Shaping a minibinder for a Streptomyces single-stranded DNA-binding protein

We start with a helical minibinder of 92 residues, lying against the strands of a single-stranded DNA-binding protein from Streptomyces.

The target: MNETMVTVVGNVATTPVYRELPTGPVARFRLAVPTRKYDRVQNTWSDGHTNFFTVWAWRALGTNVQGSVSVGEPVIVQGRLRVRDEERGGQHWTSADIEAVVVGHDLSRGTAAFRRVLKANPALTEPALREPALREPAAERDGEPSPVGR

The starting binder: DHELERIAQGALDKIAQVPHLNKEEKKEYIKMLEDLYGEVKSEKGREIVIEYTEMYLQQLEYMIKNLAKSEKQKQTAKQAYEILKDFLEKLQ

Structure prediction before any mutation:
Amino acid sequence: MNETMVTVVGNVATTPVYRELPTGPVARFRLAVPTRKYDRVQNTWSDGHTNFFTVWAWRALGTNVQGSVSVGEPVIVQGRLRVRDEERGGQHWTSADIEAVVVGHDLSRGTAAFRRVLKANPALTEPALREPALREPAAERDGEPSPVGR
Amino acid sequence: DHELERIAQGALDKIAQVPHLNKEEKKEYIKMLEDLYGEVKSEKGREIVIEYTEMYLQQLEYMIKNLAKSEKQKQTAKQAYEILKDFLEKLQ
């Protein structure tokens, strides 16, 4: 019941791998999260160690992640924290995974092209205009400014 | 799958003996192999272990290219890479 939600900012460290599991399709990648440390003697910041998380993106999010991010790209991941324990030779090692709810590019560190996921059924893509502010923005009437159709 | 466990144990022993690891790098390399060992012990299958090993090889490439700040750190990461690559070859 009590989910541990985290938001983590870092760089994609591995190419997302897509897999069909009995529980559904999933994409998986490693996220590198650098830390900073303050040197109180020098009054400067320097790089600390880098934490790595495995990010799991299920179903449609997984498909979108696989098509959207590559190694090195800066991303923000929000999701549920999962902790796994590994044990060898009396040592206890802990790893942390994130079941992603949202993955996006970190636009403080670059740009990204957005592409809307289109429905396969035209009848479902011509819904009633009961929400015109969301479906009839001035940009849509002036021609789609988004990269749709790229 | 006693053969896979022996191969995984051998890799763990090799990584523990790599000289000049700093604390953070050593922990991460050990975590990679412990994760792989856990997949072997859970009997999730050779295909899953191969996939995880390939993922960690990519992570090591990332670390060599982007995180290693000295030739010493690069050589340590390359040694870990070769250990995992050898493990992958034995799985295939």
């Amino acid at each position: 019941m009590n989910e541990t939600m985290v938001t983590v900012v870092g760089n994609v460290a591995t190419t997302p791998v897509y897999r069909e599991l009995p529980t559904g399709p999933v994409a998986r990648f490693r996220l590198a999260v650098p830390t900073r440390k303050y040197d109180r003697v020098q009054n400067t910041w320097s790089d600390g160690h880098t934490n790595f998380f495995t990010v799991w993106a299920w179903r449609a999010l997984g498909t979108n992640v696989q098509g959207s991010v590559s190694v090195g790209e800066p991303v923000i991941v929000q999701g549920r924290l999962r902790v796994r324990d590994e044990e060898r030779g009396g040592q206890h090692w802990t790893s942390a995974d994130i079941e992603a709810v949202v993955v996006g590019h970190d636009l403080s560190r670059g740009t990204a092209a957005f592409r809307r996921v289109l429905k396969a059924n035209p009848a479902l893509t011509e819904p009633a205009l009961r929400e015109p502010a969301l479906r009839e923005p001035a940009a849509e009437r002036d021609g789609e400014p988004s990269p749709v159709g790229r | 799958d006693h053969e896979l466990e022996r191969i995984a144990q051998g890799a763990l022993d090799k990584i523990a003996q790599v000289p000049h690891l700093n604390k953070e790098e050593k922990k991460e390399y050990i975590k990679m192999l412990e994760d792989l060992y856990g997949e072997v012990k859970s009997e999730k299958g050779r295909e899953i272990v191969i996939e995880y090993t390939e993922m960690y090889l990519q992570q090591l490439e990332y670390m060599i290219k982007n995180l290693a700040k000295s030739e010493k750190q690069k050589q340590t990461a390359k040694q870990a890479y070769e250990i995992l690559k050898d493990f992958l070859e034995k799985l295939q």

The binder's third helix runs from the target's V17 and R19, past T14 and R30, to F52. Its second helix reaches the target's H49, R88 and W93, and its first leans on R88. Every structure and every change in binding here is computed, not measured.

The first design, Q58S with K69Q, is predicted to be harmful. Binder Q58 hydrogen-bonds to the target's T15, backbone included, while the shorter serine only rests on T14. Q69 also gives up a salt bridge to the target's D47, so either loss could be responsible.

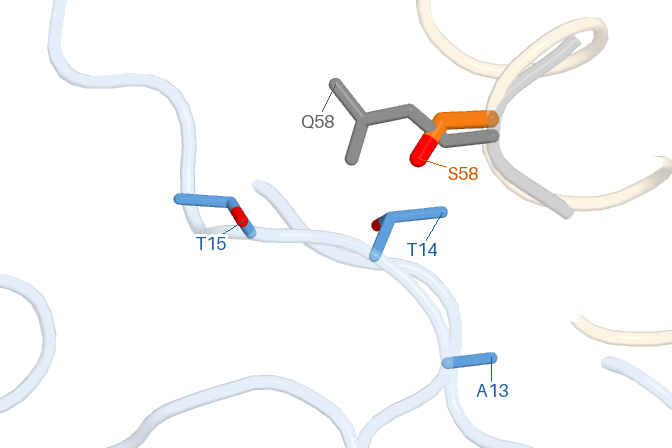
Q58S beside the target's A13, T14 and T15, with the old side chain gray, the new one orange and target residues blue. Only one of the repeated predictions is pictured each time, with dashes for its possible hydrogen bonds; only those that persist from model to model count as bonds in the text.

L12V with Y52L is predicted to be harmless. The smaller side chains draw back from the target's R88 and R28, respectively, while binder K31 settles against the target's S95. Those old contacts look dispensable, or are compensated. We keep the starting design.

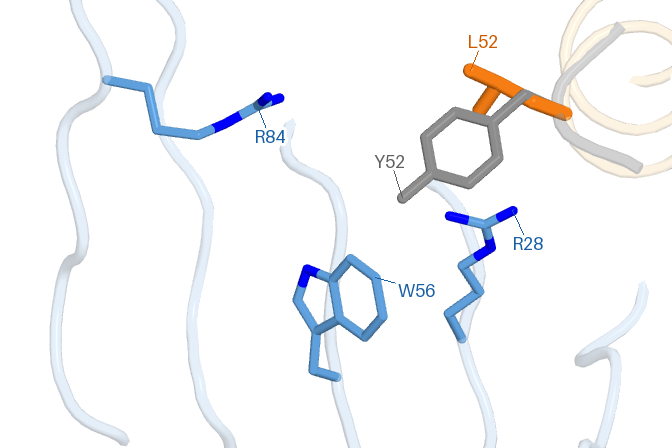
Y52L with the target's R28, W56 and R84.

For K27W with E28M, the predicted effect is harmful. Tryptophan lies against the target's W93, as lysine did. Methionine keeps the contact with the target's F52 but cannot form glutamate's salt bridge to R30. The binder also shifts, which blurs the cause.

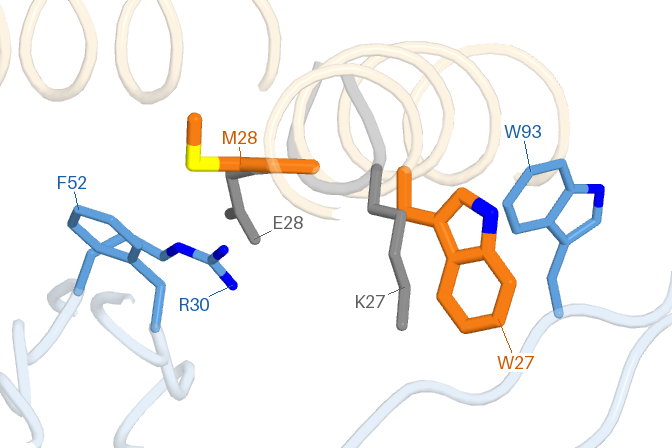
K27W and E28M with the target's R30, F52 and W93.

E47Q and Q58H together are predicted to be very harmful, and the binder can no longer be placed reliably. Its E47 had no lasting contact, so suspicion falls on histidine, which may not reproduce glutamine's hydrogen bonds to the target's T15.

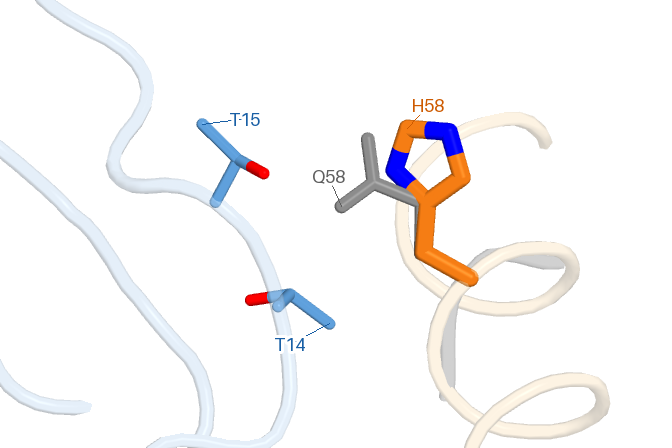
Q58H beside the target's T14 and T15.

Next, Q58T with Q59W is predicted to be very harmful, leaving the placement uncertain. Binder Q59 hydrogen-bonded to the target's R30 and lay against F52. Tryptophan lacks its carbonyl oxygen, and threonine at 58 is probably too short to bond with the target's T15.

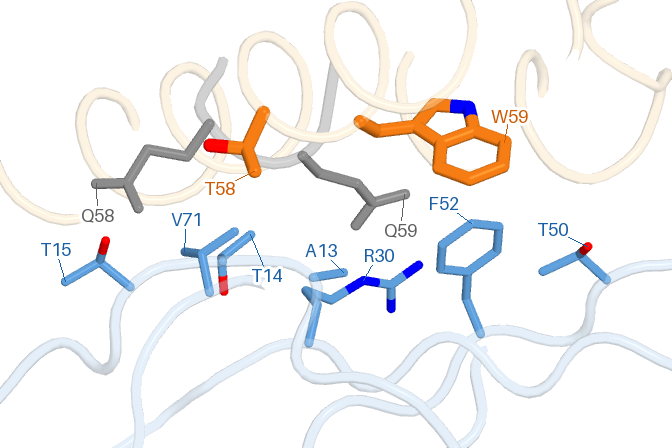
Q58T and Q59W with target residues including T14, T15, R30 and F52.

Combining E24D and E51M is predicted to be harmful. Binder E51 rested on the target's V17 and formed salt bridges with R19 and R28, whereas methionine merely lies against R19. Losing that charge pairing is a plausible cause, though the shorter D24 also retreats from the target's H49.

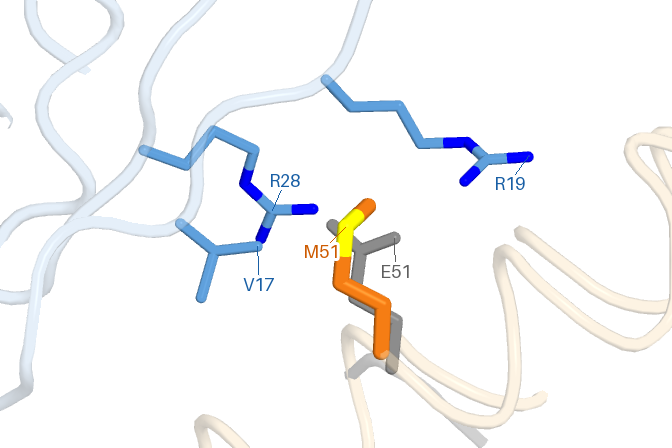
E51M with the target's V17, R19 and R28.

Q9H with M63Q is predicted to be helpful, and becomes the running best. Position 9 trades a faint contact with the target's R88 for faint ones with R30, T54 and S95, while Q63 stays on F52. More tellingly, the binder shifts. On its first helix, R6 forms a salt bridge with the target's E86, despite nearing the like-charged R84, and I7 meets R88. On its second, E28 leaves the target's R30 and F52, and I30 leaves W93. The gain may lie in this new seating.

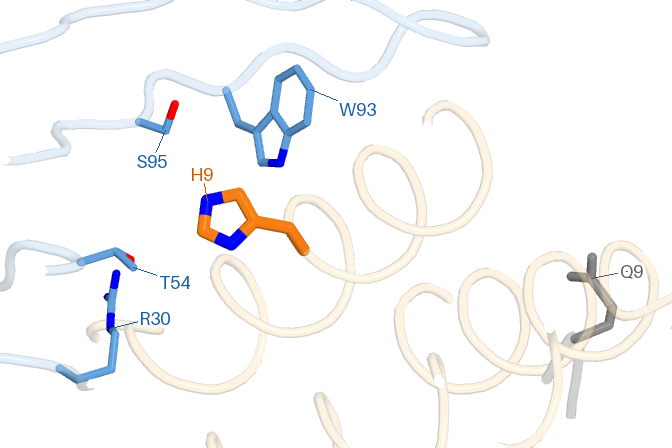
Q9H with the target's R30, T54, W93 and S95, with the two binders superposed.

On that background, Q17R with Q59F is predicted to be very harmful, yielding no dependable complex. Phenylalanine cannot keep Q59's hydrogen bond to the target's R30, and arginine at 17 would bring positive charge near that same residue. Either could unsettle the interface.

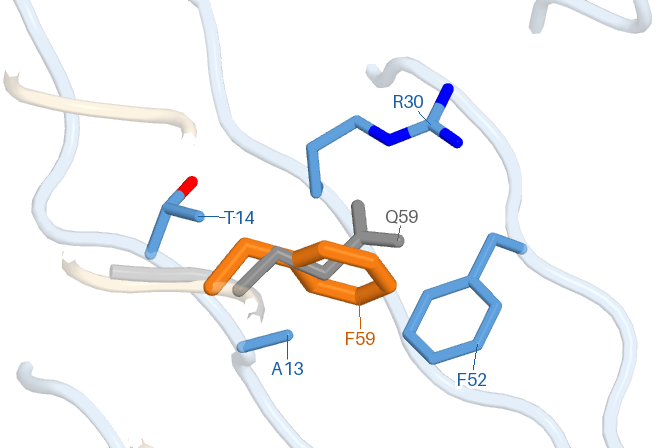
Q59F, overlaid on the earlier complex, with the target's A13, T14, R30 and F52.

The prediction for Q58L with K69R is very harmful too, with no clear binding position. Arginine preserves the charge that paired with the target's D47, but leucine's side chain cannot hydrogen-bond to T15, making it the likelier culprit.

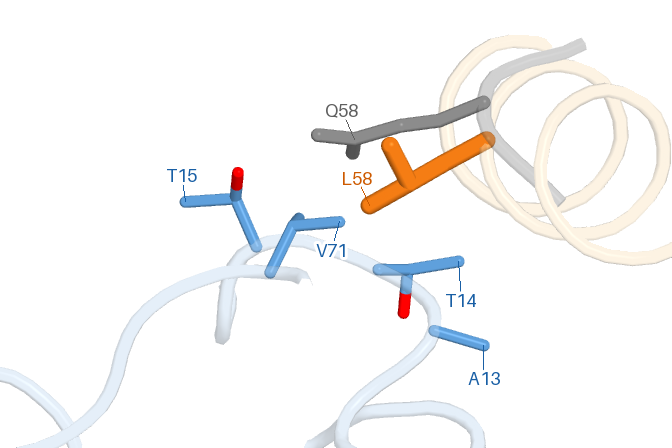
Q58L, overlaid on the earlier complex, with the target's A13, T14, T15 and V71.

I7M with Q58M is predicted to be very harmful, and the placement is again unresolved. Binder I7 had rested on the target's R88. Methionine at 58 has roughly glutamine's reach without its amide, suggesting that length alone does not satisfy the target's T15.

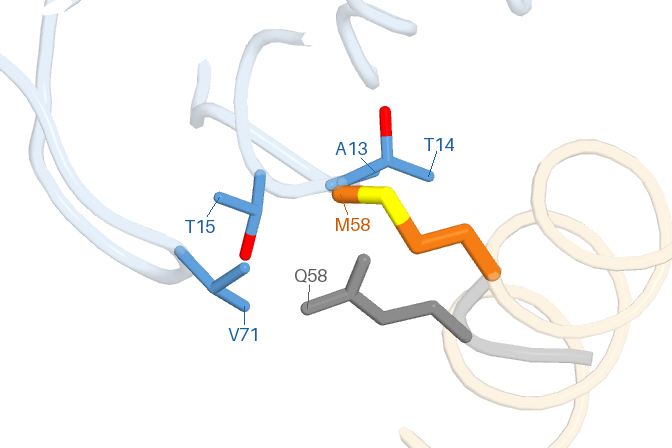
Q58M, overlaid on the earlier complex, with the target's A13, T14, T15 and V71.

Together, Y62R and K69L are predicted to be very harmful, leaving no trustworthy arrangement to inspect. Binder Y62 covered the target's A13, A32 and V71, a nonpolar patch probably ill suited to arginine. Leucine at 69 also removes the charge facing the target's D47.

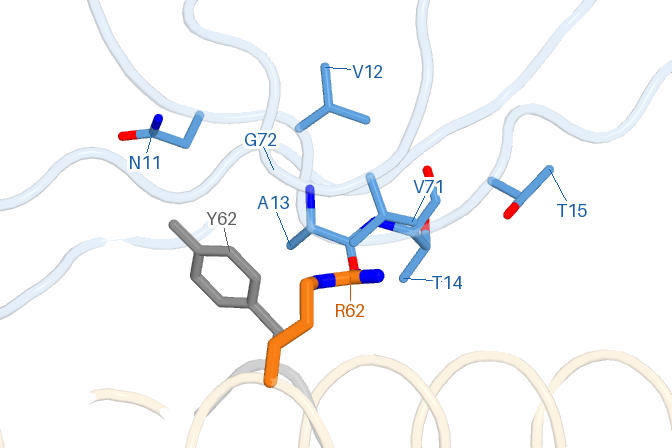
Y62R, overlaid on the earlier complex, with target residues including A13, T14 and V71.

I7D with M55Y is predicted to be very harmful. Yet aspartate gains a salt bridge to the target's R88, and tyrosine keeps methionine's contacts with T14, R28 and R30 while adding F29. Binder L67 does leave the target's F52, but the contacts do not explain so large a setback.

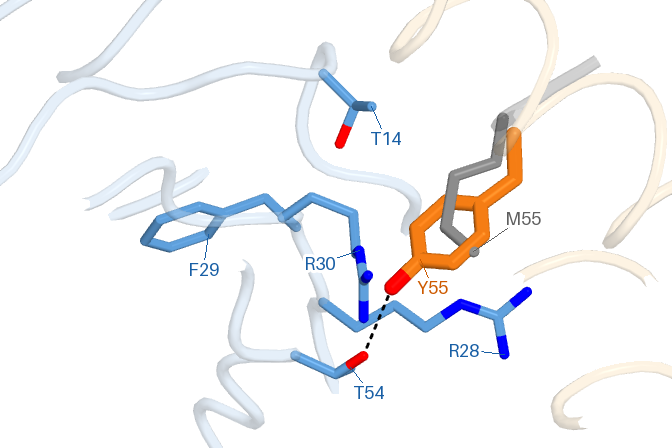
M55Y with the target's T14, R28, F29, R30 and T54.

P19E with K44E is predicted to be helpful, and both are carried forward. Neither position holds a contact before or after. Elsewhere, binder E5 gains a salt bridge to the target's R28 as M55 slips off it. A more negative binder may suit this arginine-rich face, although that is only an inference.

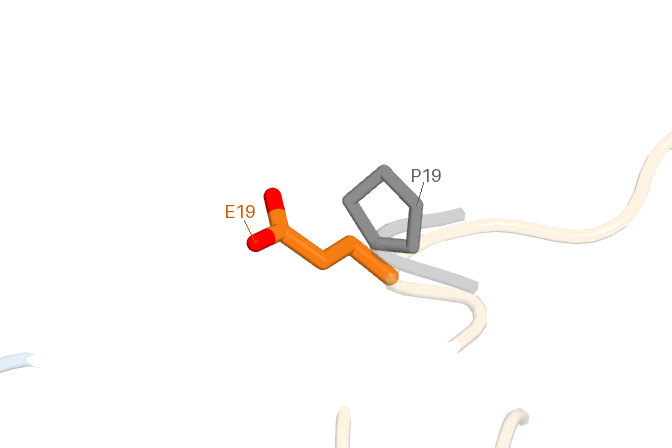
P19E, with no target residue close enough to be drawn.

G10Y with Q63W comes out harmless in the prediction, so the running best stands. Where glycine only brushed the target's W93, tyrosine lies against it and R88. But tryptophan loses Q63's contact with the target's F52, and binder L67 leaves F52 too. Gains and losses may cancel.

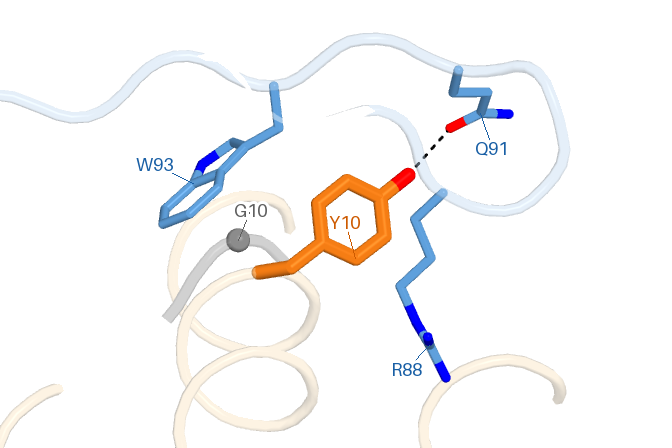
G10Y with the target's R88, Q91 and W93.

Now A11K with A77Y is predicted to be helpful, giving a new running best. Alanine at 11 made no lasting contact, but lysine lays its long chain against the target's W93 and hydrogen-bonds to Q91, which binder K14 releases. Position 77 stays clear of the target. Binder K69 loses its salt bridge to the target's D47, so that pairing appears optional.

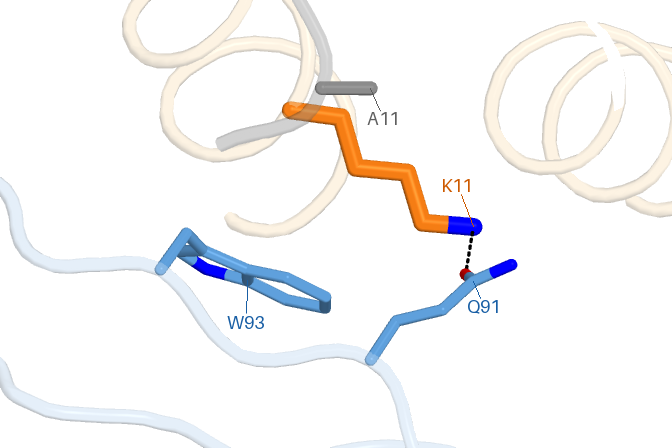
A11K with the target's Q91 and W93.

K27E with Q63M is predicted to be harmless, and is not kept. Binder position 27 no longer holds a contact with either side chain, and methionine rests on the target's F52 just as glutamine does. That spot seems to accept either flexible residue.

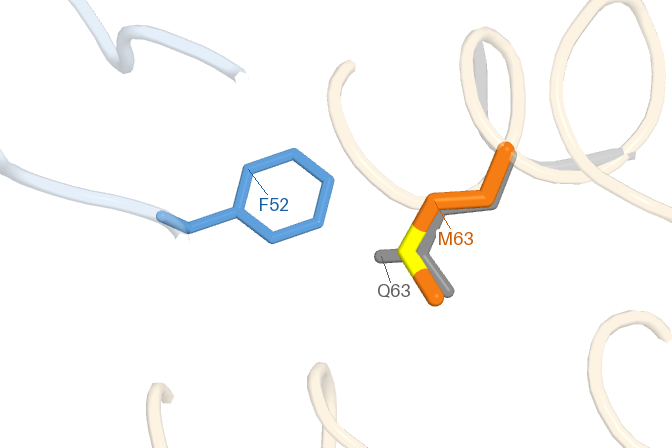
Q63M beside the target's F52.

K11A with Q63M is predicted to be harmful. Alanine still touches the target's W93 but loses the hydrogen bond to Q91, and binder K14 lets go of the backbone of the target's H92. M63 stays on the target's F52. Since Q63M was just tolerated in another pairing, losing the lysine is the likelier cause.

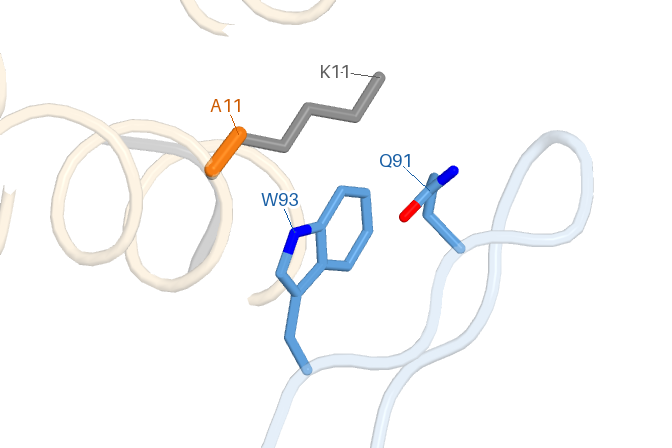
K11A with the target's Q91 and W93.

The best design overall therefore carries Q9H, A11K, P19E, K44E, M63Q and A77Y. Its predicted binding is far better than at the start, and its interface is modelled with confidence.

Its sequence: DHELERIAHGKLDKIAQVEHLNKEEKKEYIKMLEDLYGEVKSEEGREIVIEYTEMYLQQLEYQIKNLAKSEKQKQTYKQAYEILKDFLEKLQ

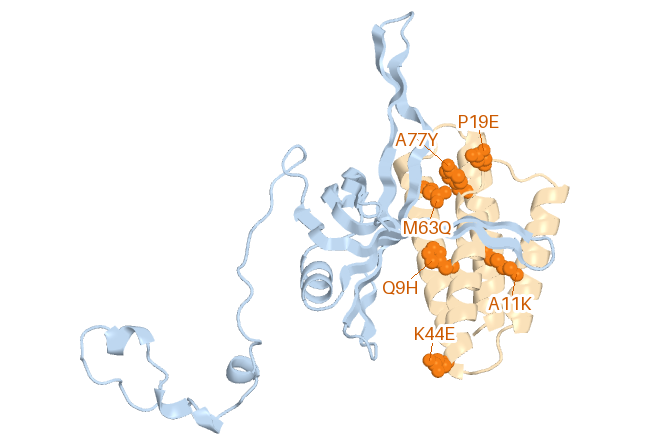
The whole final complex, target pale blue and binder pale orange, with side chains that differ from the start as orange spheres.

So what does this target want? Along the binder's third helix, the predictions favor glutamines at 58 and 59, hydrogen-bonding to the target's T15 and R30. They favor an acid at 51 for the target's R19 and R28, methionine at 55 against T14, and tyrosine at 62 over A13 and A32. Glutamine or methionine at 63, with leucine at 67, covers the target's F52.

Along the first helix, they favor lysine at 11 for the target's Q91 and W93, isoleucine at 7 against R88 and W93, and histidine at 9, which ends up hydrogen-bonding to T54 and D97. Binder acids at 3, 5, 13 and 39 pair with the target's arginines.

The predictions argue against replacing Q58, putting aromatic rings at 59, removing the charge at 51 or adding one at 62. Mutations always came in pairs, so each attribution remains an inference, and the recurring losses at 58 are the most persuasive.